The target is a viral resolvase/invertase-type recombinase catalytic domain-containing protein.

Target sequence: MATKSPTTRSLELLRSRGYTVAVVERSSSFNGVFRRHDLWNIGDLLAIRRDEIMLVQVTSAPNVSSRIKKIKESEYIGAIRESGMLVFVHGWGKKVNGRYECREVDLS

Starting nanobody binder, numbered sequentially along the chain: QVQLVESGGGLVQAGGSLRLSCAASGSTISDDVVGWYRQAPGKQRELVAAIVSNGATIYADSVKGRFTLSRDNAKNTVYLQMNSLKPEDTAVYYCNVITKRSYWGQGTQVTVSS

Folding the sequences together gives this model.
């Protein structure tokens, strides 16, 4: 079977916790014209549950530190927090036993 | 600087419909996240629905199948169509847009009588 993407793994994880989740990041290019469709260049998923609103950046485990830095330096992080959103990074990695695990970092 | 004006609230009987509008001025919001929130007296504000830049929508479980979010980019406006309204939907409804700053409208009252 094809290997699940980190984004799919986070989507399944969050849904298993009772979140309603939408994929909000998309990148596209078209013959020399680039359009940025990612949400503030910070998040891949938007998740809600009751009164929680969560923006999640999904990456591989080796890239977690660089993504944390990117989020902390974003011009949008202040506005995201002011709107009451939580901000998380999910870092997916494969353990020696072949199972995947998620490192979750709260940047709210 | 973005200014948001909500409209379309009012008094409606249970089972009825309303359409809320969030009209933006001062900047185009077509590439932004637009959220509708509601707050009833004595309750926490909750996200009802949001539309993101790629056109994806997300709805709270309590309103799925009854509420529909849409965007009219030519009018720089987002709509919340509310069908099959229940007394539990009674609240002030707020529009929120996130750019480099968080912007909120003044709110519009929705009252659903039984």
């Amino acid at each position: 079977m094809a290997t699940k993407s980190p984004t799919t793994r986070s989507l399944e994880l969050l849904r298993s916790r009772g979140y309603t989740v939408a994929v909000v990041e998309r990148s596209s290019s078209f013959n020399g014209v680039f359009r940025r469709h990612d949400l503030w260049n910070i998040g891949d998923l938007l998740a809600i549950r009751r009164d929680e609103i969560m923006l999640v950046q999904v990456t591989s485990a080796p890239n977690v530190s660089s993504r944390i830095k990117k989020i902390k330096e974003s011009e949008y992080i202040g506005a995201i927090r002011e709107s009451g959103m939580l901000v998380f990074v999910h870092g997916w990695g494969k353990k020696v036993n072949g199972r995947y695990e998620c490192r979750e970092v709260d940047l709210s | 600087q973005v200014q948001l004006v909500e409209s379309g609230g009012g008094l409606v009987q249970a089972g009825g419909s309303l359409r809320l509008s969030c009209a933006a001025s001062g900047s185009t919001i077509s590439d932004d996240v637009v959220g509708w929130y509601r707050q009833a007296p004595g309750k926490q504000r909750e996200l009802v629905a949001a539309i993101v830049s790629n056109g994806a929508t997300i709805y709270a479980d309590s309103v799925k199948g009854r509420f529909t979010l849409s965007r009219d980019n030519a009018k720089n406006t987002v709509y919340l169509q509310m069908n099959s309204l229940k007394p539990e939907d009674t609240a002030v409804y707020y529009c929120n847009v996130i750019t480099k700053r968080s912007y909120w409208g003044q709110g519009t009252q929705v009252t659903v009588s039984s």

All structures and binding effects described here are computed predictions, not measurements.

## Variant 1: positions 58 and 102

In comparison to the starting design, the binder carrying I to R at position 58 and S to N at position 102 shows a predicted loss of affinity. No reliable pose emerges, and the starting design stays. Its I58, in CDR2, rests on a largely nonpolar strand surface formed by target T20, V21, A22, L46 and I48, while its S102, in CDR3, hydrogen-bonds to target S83. Arginine's charge plausibly suits that surface poorly, though either mutation could be responsible.

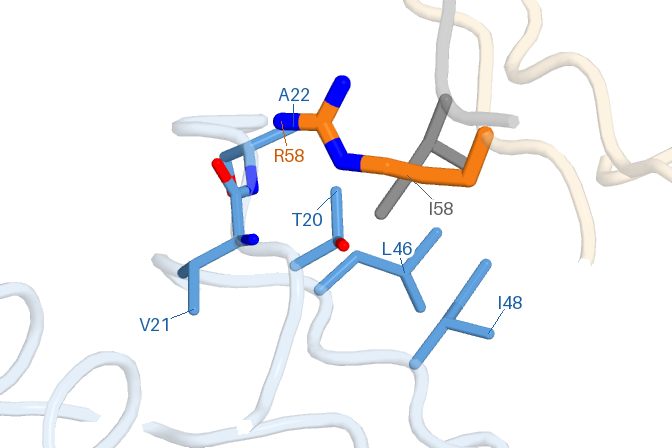
I to R at position 58 beside target T20, V21, A22, L46 and I48, with the old side chain gray, the new one orange and target residues blue. Each close-up shows one of several predicted models, with close polar atoms joined by dashes; the description keeps to bonds found in a majority of the models.

## Variant 2: positions 58, 98 and 102

Introducing I to L at position 58, I to L at position 98 and S to I at position 102 is predicted to lower binding. The variant cannot be placed with confidence and is set aside. The original I98, in CDR3, packs against target W40, A79, S83 and M85. Leucine branches farther from the backbone and may fit there differently, while isoleucine at 102 cannot make serine's hydrogen bond.

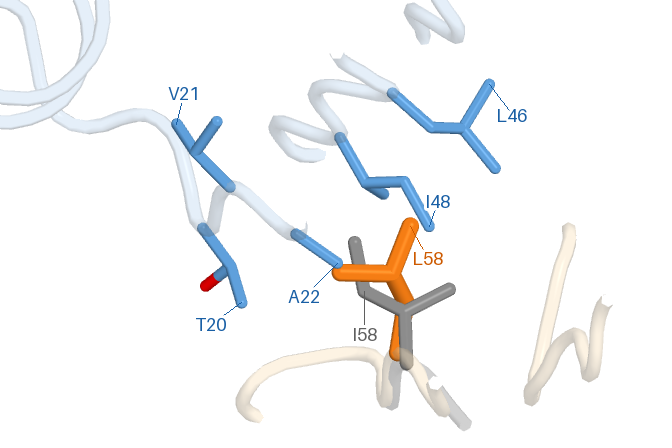
I to L at position 58 beside target T20, V21, A22, L46 and I48.

## Variant 3: positions 58 and 59

Together, I to L at position 58 and Y to L at position 59 leave predicted binding about where it was, so the starting design stays. L58 covers the same surface as isoleucine, and L59, like tyrosine, only brushes target T20 and I48. Binder I98 loses contact with target A79. Leucine appears tolerable at 58, which suggests that the previous variant's trouble lies at 98 or 102.

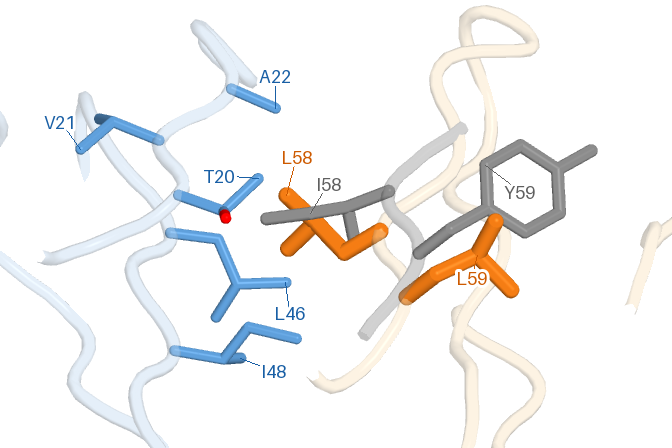
I to L at position 58 and Y to L at position 59, with target T20, V21, A22, L46 and I48.

## Variant 4: positions 58 and 101

Following I to Y at position 58 and R to L at position 101, the modelled complex is less stable. Its geometry is uncertain, and neither mutation is kept. Binder R101 only grazes target A79, whereas I58 is closely packed against the target's strands. An aromatic ring too large for that space is a likely explanation, although removing the charge at 101 may also matter.

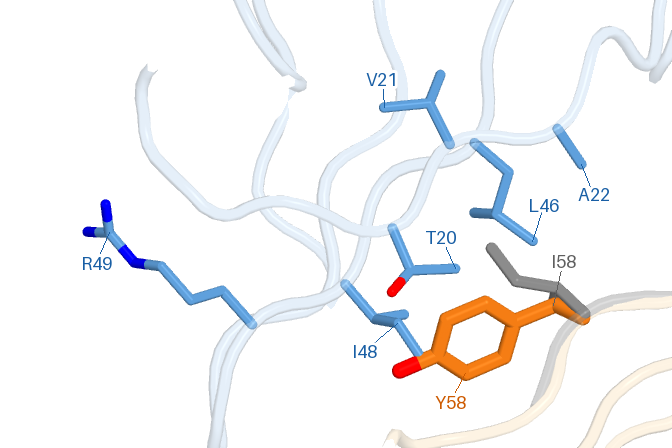
I to Y at position 58, laid onto the earlier design's pose, with target T20, V21, A22, L46, I48 and R49.

## Variant 5: positions 33 and 52

The variant with V to I at position 33 and V to L at position 52 is predicted to bind worse and is dropped. In the starting design, V33 in CDR1 lies against target L39 and W40, and V52 in CDR2 against target V24. Enlarging both at once might crowd this region, but without a dependable pose that remains a guess.

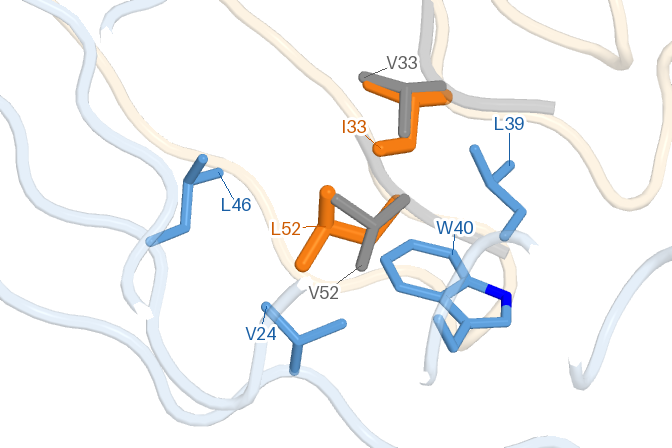
V to I at position 33 and V to L at position 52, with target V24, L39, W40 and L46.

## Variant 6: positions 99, 100 and 102

For predicted binding, the combination of T to E at position 99, K to L at position 100 and S to K at position 102 is harmful. It yields no convincing pose and is discarded. Binder K100 lies along target E75 and Y76 and forms a salt bridge with E75, which leucine cannot do. Glutamate also adds negative charge where T99 skims target W40, Y76 and A79, and lysine displaces the small hydrogen-bonding S102. Any of these could contribute.

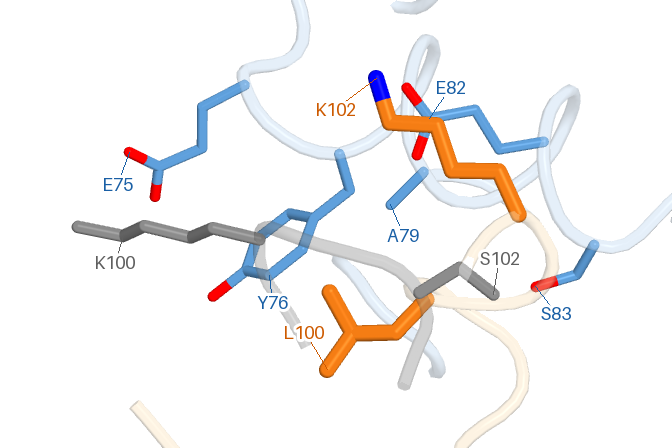
K to L at position 100 and S to K at position 102, laid onto the earlier design's pose, with target E75, Y76, A79, E82 and S83.

## Variant 7: positions 54 and 102

In comparison to the best design so far, the binder carrying N to S at position 54 and S to V at position 102 shows a predicted gain in affinity. Both mutations are carried forward. In CDR2, N54's hydrogen bond to the backbone of target V23 gives way to S54 packing against target R26. V102 trades a hydrogen bond to target S83 for packing along the helix at A79, E82 and S83, which may reward a compact nonpolar group. Elsewhere, binder D31 gains a backbone hydrogen bond to target W40, and binder I98 loses touch with target M85.

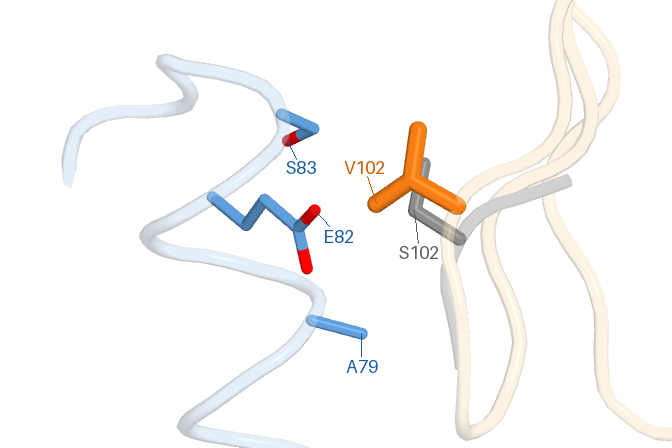
S to V at position 102 beside target A79, E82 and S83.

## Variant 8: positions 101 and 102

Introducing R to K at position 101 and V to I at position 102 is expected to lower binding sharply. No trustworthy pose is found, and variant 7 stays. Lysine preserves the charge at a position that hardly meets the target, while isoleucine adds a carbon where V102 already touches the helix. A size limit at 102 would fit variant 2 as well, though neither tests isoleucine alone.

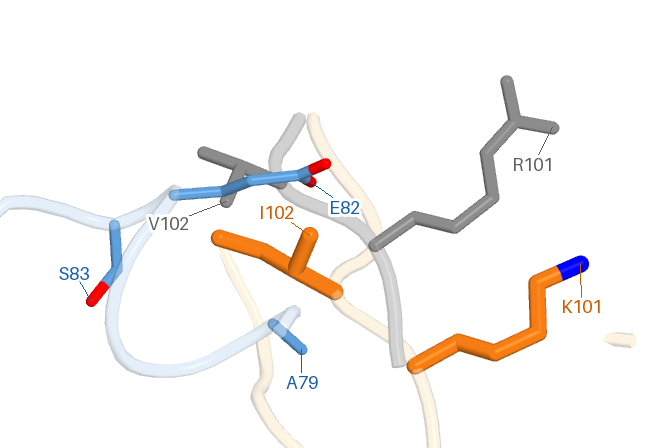
R to K at position 101 and V to I at position 102, with target A79, E82 and S83.

## Variant 9: positions 98 and 100

Together, I to V at position 98 and K to V at position 100 push predicted binding steeply downward. The variant has no well-defined pose and is rejected. Valine shortens the side chain that reaches target W40, A79 and S83 from position 98, and at 100 it removes the charge that pairs with target E75. Weakening neighboring CDR3 anchors together probably explains the size of the loss.

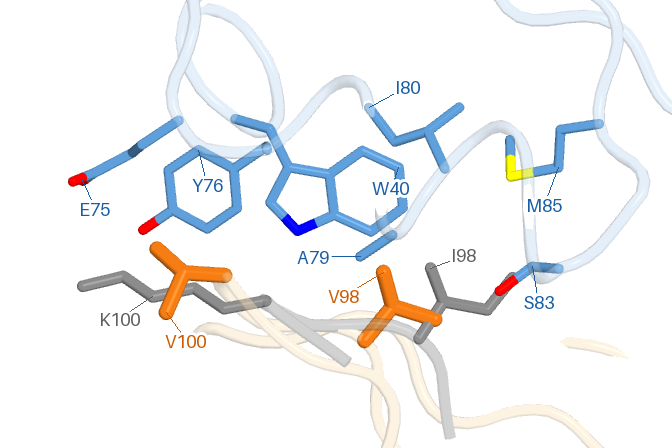
I to V at position 98 and K to V at position 100, with target W40, E75, Y76, A79, S83 and M85.

## Variant 10: positions 28 and 56

Following T to I at position 28 and A to V at position 56, the modelled complex is more stable, and both mutations are kept. Position 28, in CDR1, has no lasting target contact before or after. In CDR2, A56 lightly touches target V23 and V24, and valine extends that touch to A22. Extra nonpolar surface could help, but such faint contacts do not really explain the gain.

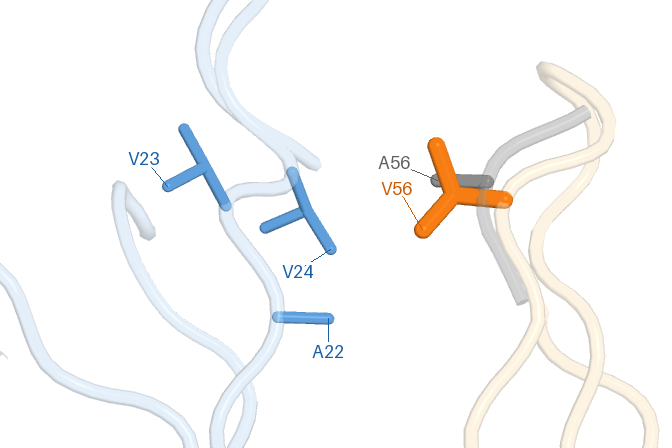
A to V at position 56 beside target A22, V23 and V24.

## Variant 11: positions 33 and 52

The variant with V to F at position 33 and V to T at position 52 is predicted to bind better and becomes the best design so far. Where V33 meets target L39 and W40, F33 meets W40, L46 and M85, so the ring plausibly fills a hydrophobic space beyond valine's reach. T52, similar in shape to valine, keeps the contact that position now has with target L39.

The framework contacts shift too. Binder Y37 and Q44 come to rest on target I53 and D51, respectively, while binder L47 loses a backbone hydrogen bond with target R50. In CDR3, I98 gains one to target W40.

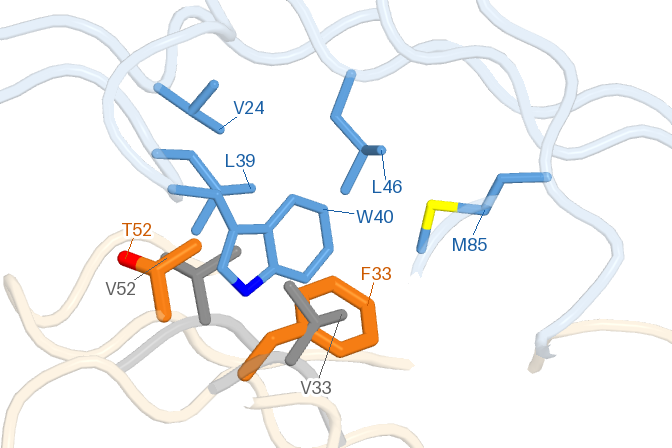
V to F at position 33 and V to T at position 52, with target V24, L39, W40, L46 and M85.

## Variant 12: positions 99 and 101

For predicted binding, T to S at position 99 with R to G at position 101 is detrimental, so variant 11 stays. Both positions remain at the fringe of the target helix around A79. Binder I98 picks up target I80 but loses its backbone hydrogen bond to W40, and binder Q44 leaves target D51. Serine and glycine allow more backbone freedom, so the cost may come from a looser CDR3.

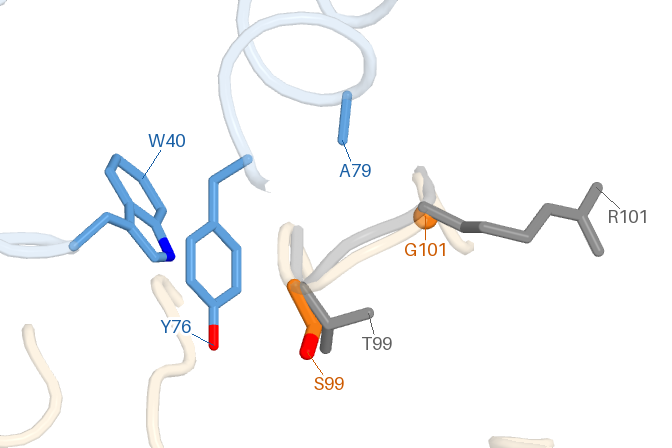
T to S at position 99 and R to G at position 101, with target W40, Y76 and A79.

## Variant 13: positions 31, 54 and 59

In comparison to the best design so far, the binder carrying D to S at position 31, S to G at position 54 and Y to P at position 59 shows a predicted loss of affinity. It is not kept. Binder D31 by now hydrogen-bonds to target Y76, whereas S31 makes no persistent contact. G54 replaces packing on target R26 with a backbone hydrogen bond, P59 grazes target T20 but no longer I48, and binder Q44 again leaves target D51. Glycine and proline may also disturb the shape of CDR2.

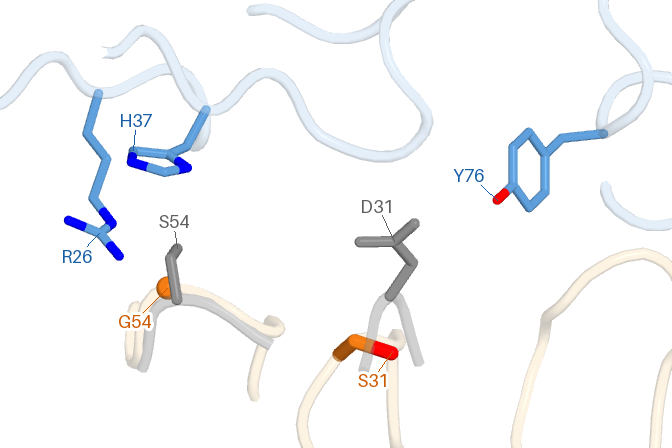
D to S at position 31 and S to G at position 54, with target R26, H37 and Y76.

## Variant 14: positions 32, 53 and 54

Introducing D to N at position 32, S to D at position 53 and S to D at position 54 is predicted to raise binding, and all three are carried forward. Position 32 stays clear of the target. Binder S53 has no stable contact, but D53 hydrogen-bonds to target H37. D54 turns simple packing on target R26 into a salt bridge and also leans on H37. Carboxylates complement arginine and histidine, which probably outweighs the loss of the hydrogen bonds from binder D31 to target Y76 and from binder I98 to target W40.

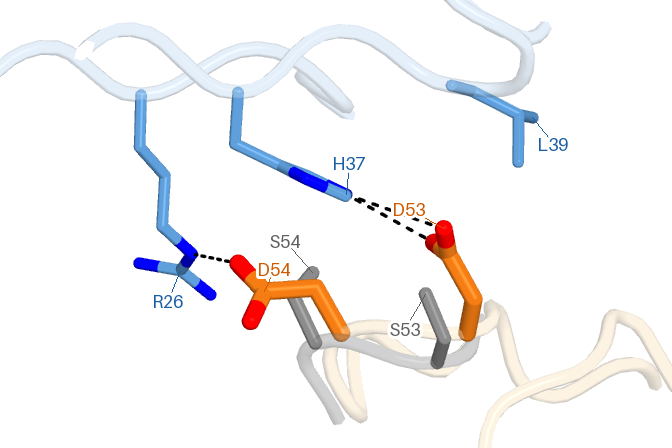
S to D at position 53 and S to D at position 54, with target R26, H37 and L39.

## Variant 15: positions 33 and 52

Together, F to M at position 33 and T to F at position 52 drive predicted binding far downward. The model finds no credible pose, and variant 14 stays. There, F33 nestles against target L39, W40, L46 and M85, and T52 against V24 and L39. Methionine gives up the rigid ring, while phenylalanine at 52 may be too bulky, as leucine may be in variant 5.

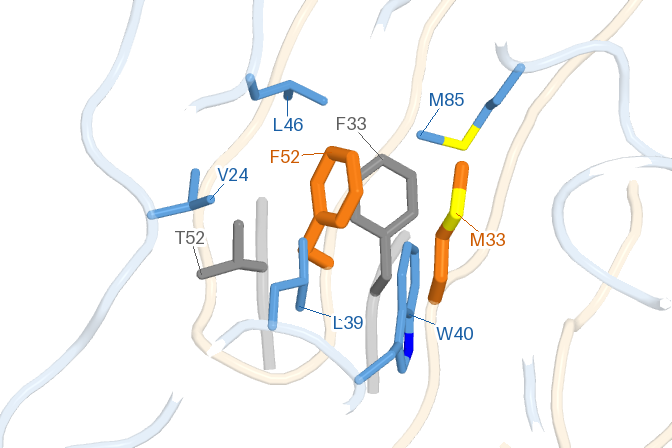
F to M at position 33 and T to F at position 52, with target V24, L39, W40, L46 and M85.

## Variant 16: positions 53 and 57

Following D to S at position 53 and T to S at position 57, the modelled complex is less stable, and both mutations are left behind. Binder S53 loses the hydrogen bond to target H37 and merely skims L39. Position 57 touches target A22 faintly either way. The missing bond is the likelier cause, supporting a role for D53 in variant 14.

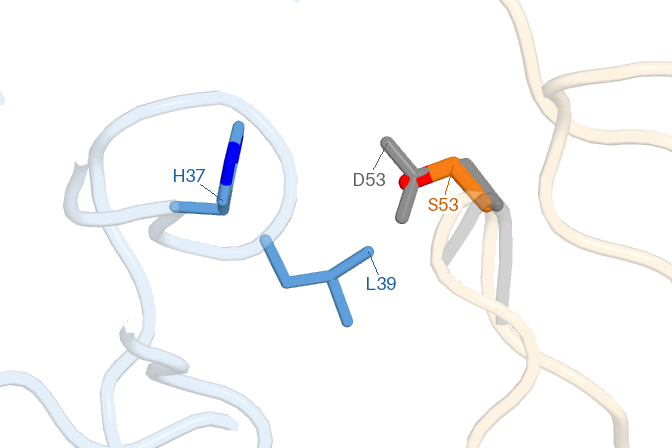
D to S at position 53 beside target H37 and L39.

## Variant 17: positions 99 and 102

The variant with T to S at position 99 and V to S at position 102 is predicted to bind worse and is dropped. Binder S102 regains the hydrogen bond to target S83 and still touches A79, but no longer packs on E82 or S83. Binder N96 and W104 also reach target S83, through a hydrogen bond and packing respectively, without making up the difference. Valine's packing seems preferable, although S99, whose light contacts are unchanged, also appears in variant 12 and may share the blame.

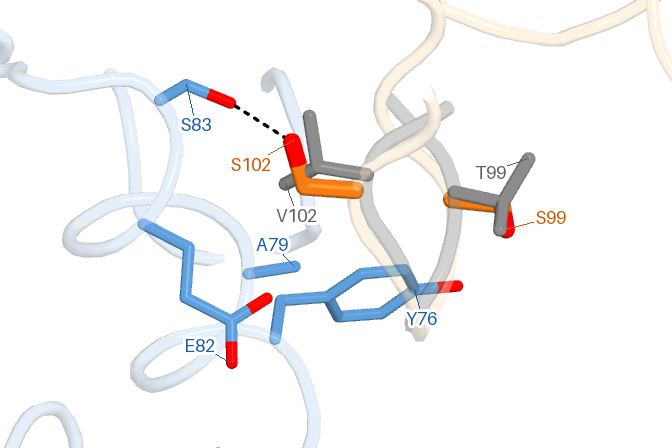
T to S at position 99 and V to S at position 102, with target Y76, A79, E82 and S83.

## What the target favors

The best design overall is variant 14, with a confidently modelled interface and far better predicted binding than the start.

Final sequence: QVQLVESGGGLVQAGGSLRLSCAASGSIISDNFVGWYRQAPGKQRELVAAITDDGVTIYADSVKGRFTLSRDNAKNTVYLQMNSLKPEDTAVYYCNVITKRVYWGQGTQVTVSS

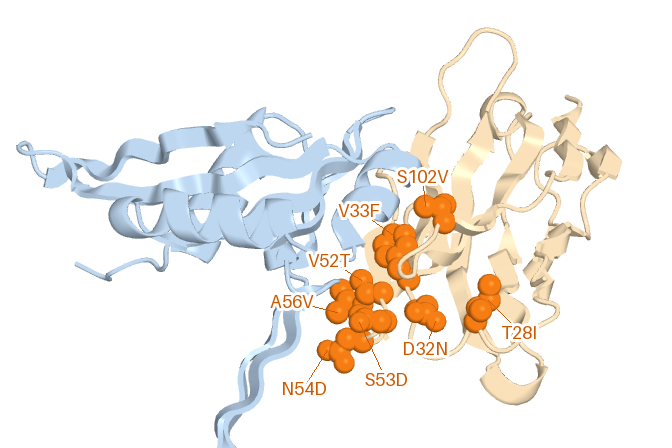
The final complex, with the target pale blue, the binder pale orange and side chains that differ from the start as orange spheres.

The predictions favor a hydrophobic center with well-matched side chains. Binder position 33 suits an aromatic ring against target L39, W40, L46 and M85, with a small residue such as threonine at 52. Position 58 takes isoleucine or leucine on the target's strands, isoleucine at 98 meets target W40 and S83, and valine at 102 fits the helix. From the framework, Y37 and L47 cover target I53 and I48, Q44 rests on target D51, and D61 hydrogen-bonds to target T20.

Around this center, the predictions favor complementary polar and charged groups: aspartates at binder positions 53 and 54 for target H37 and R26, and lysine at 100 for target E75. The binder's I28, N32 and V56 come with improved variants but have no clear role of their own.

The predictions disfavor charge or an aromatic ring at 58, large residues at 52, anything bigger than valine at 102, replacing I98 or K100, and more flexible residues at 99 and 101. Because every variant combines mutations, these preferences are inferences about each position.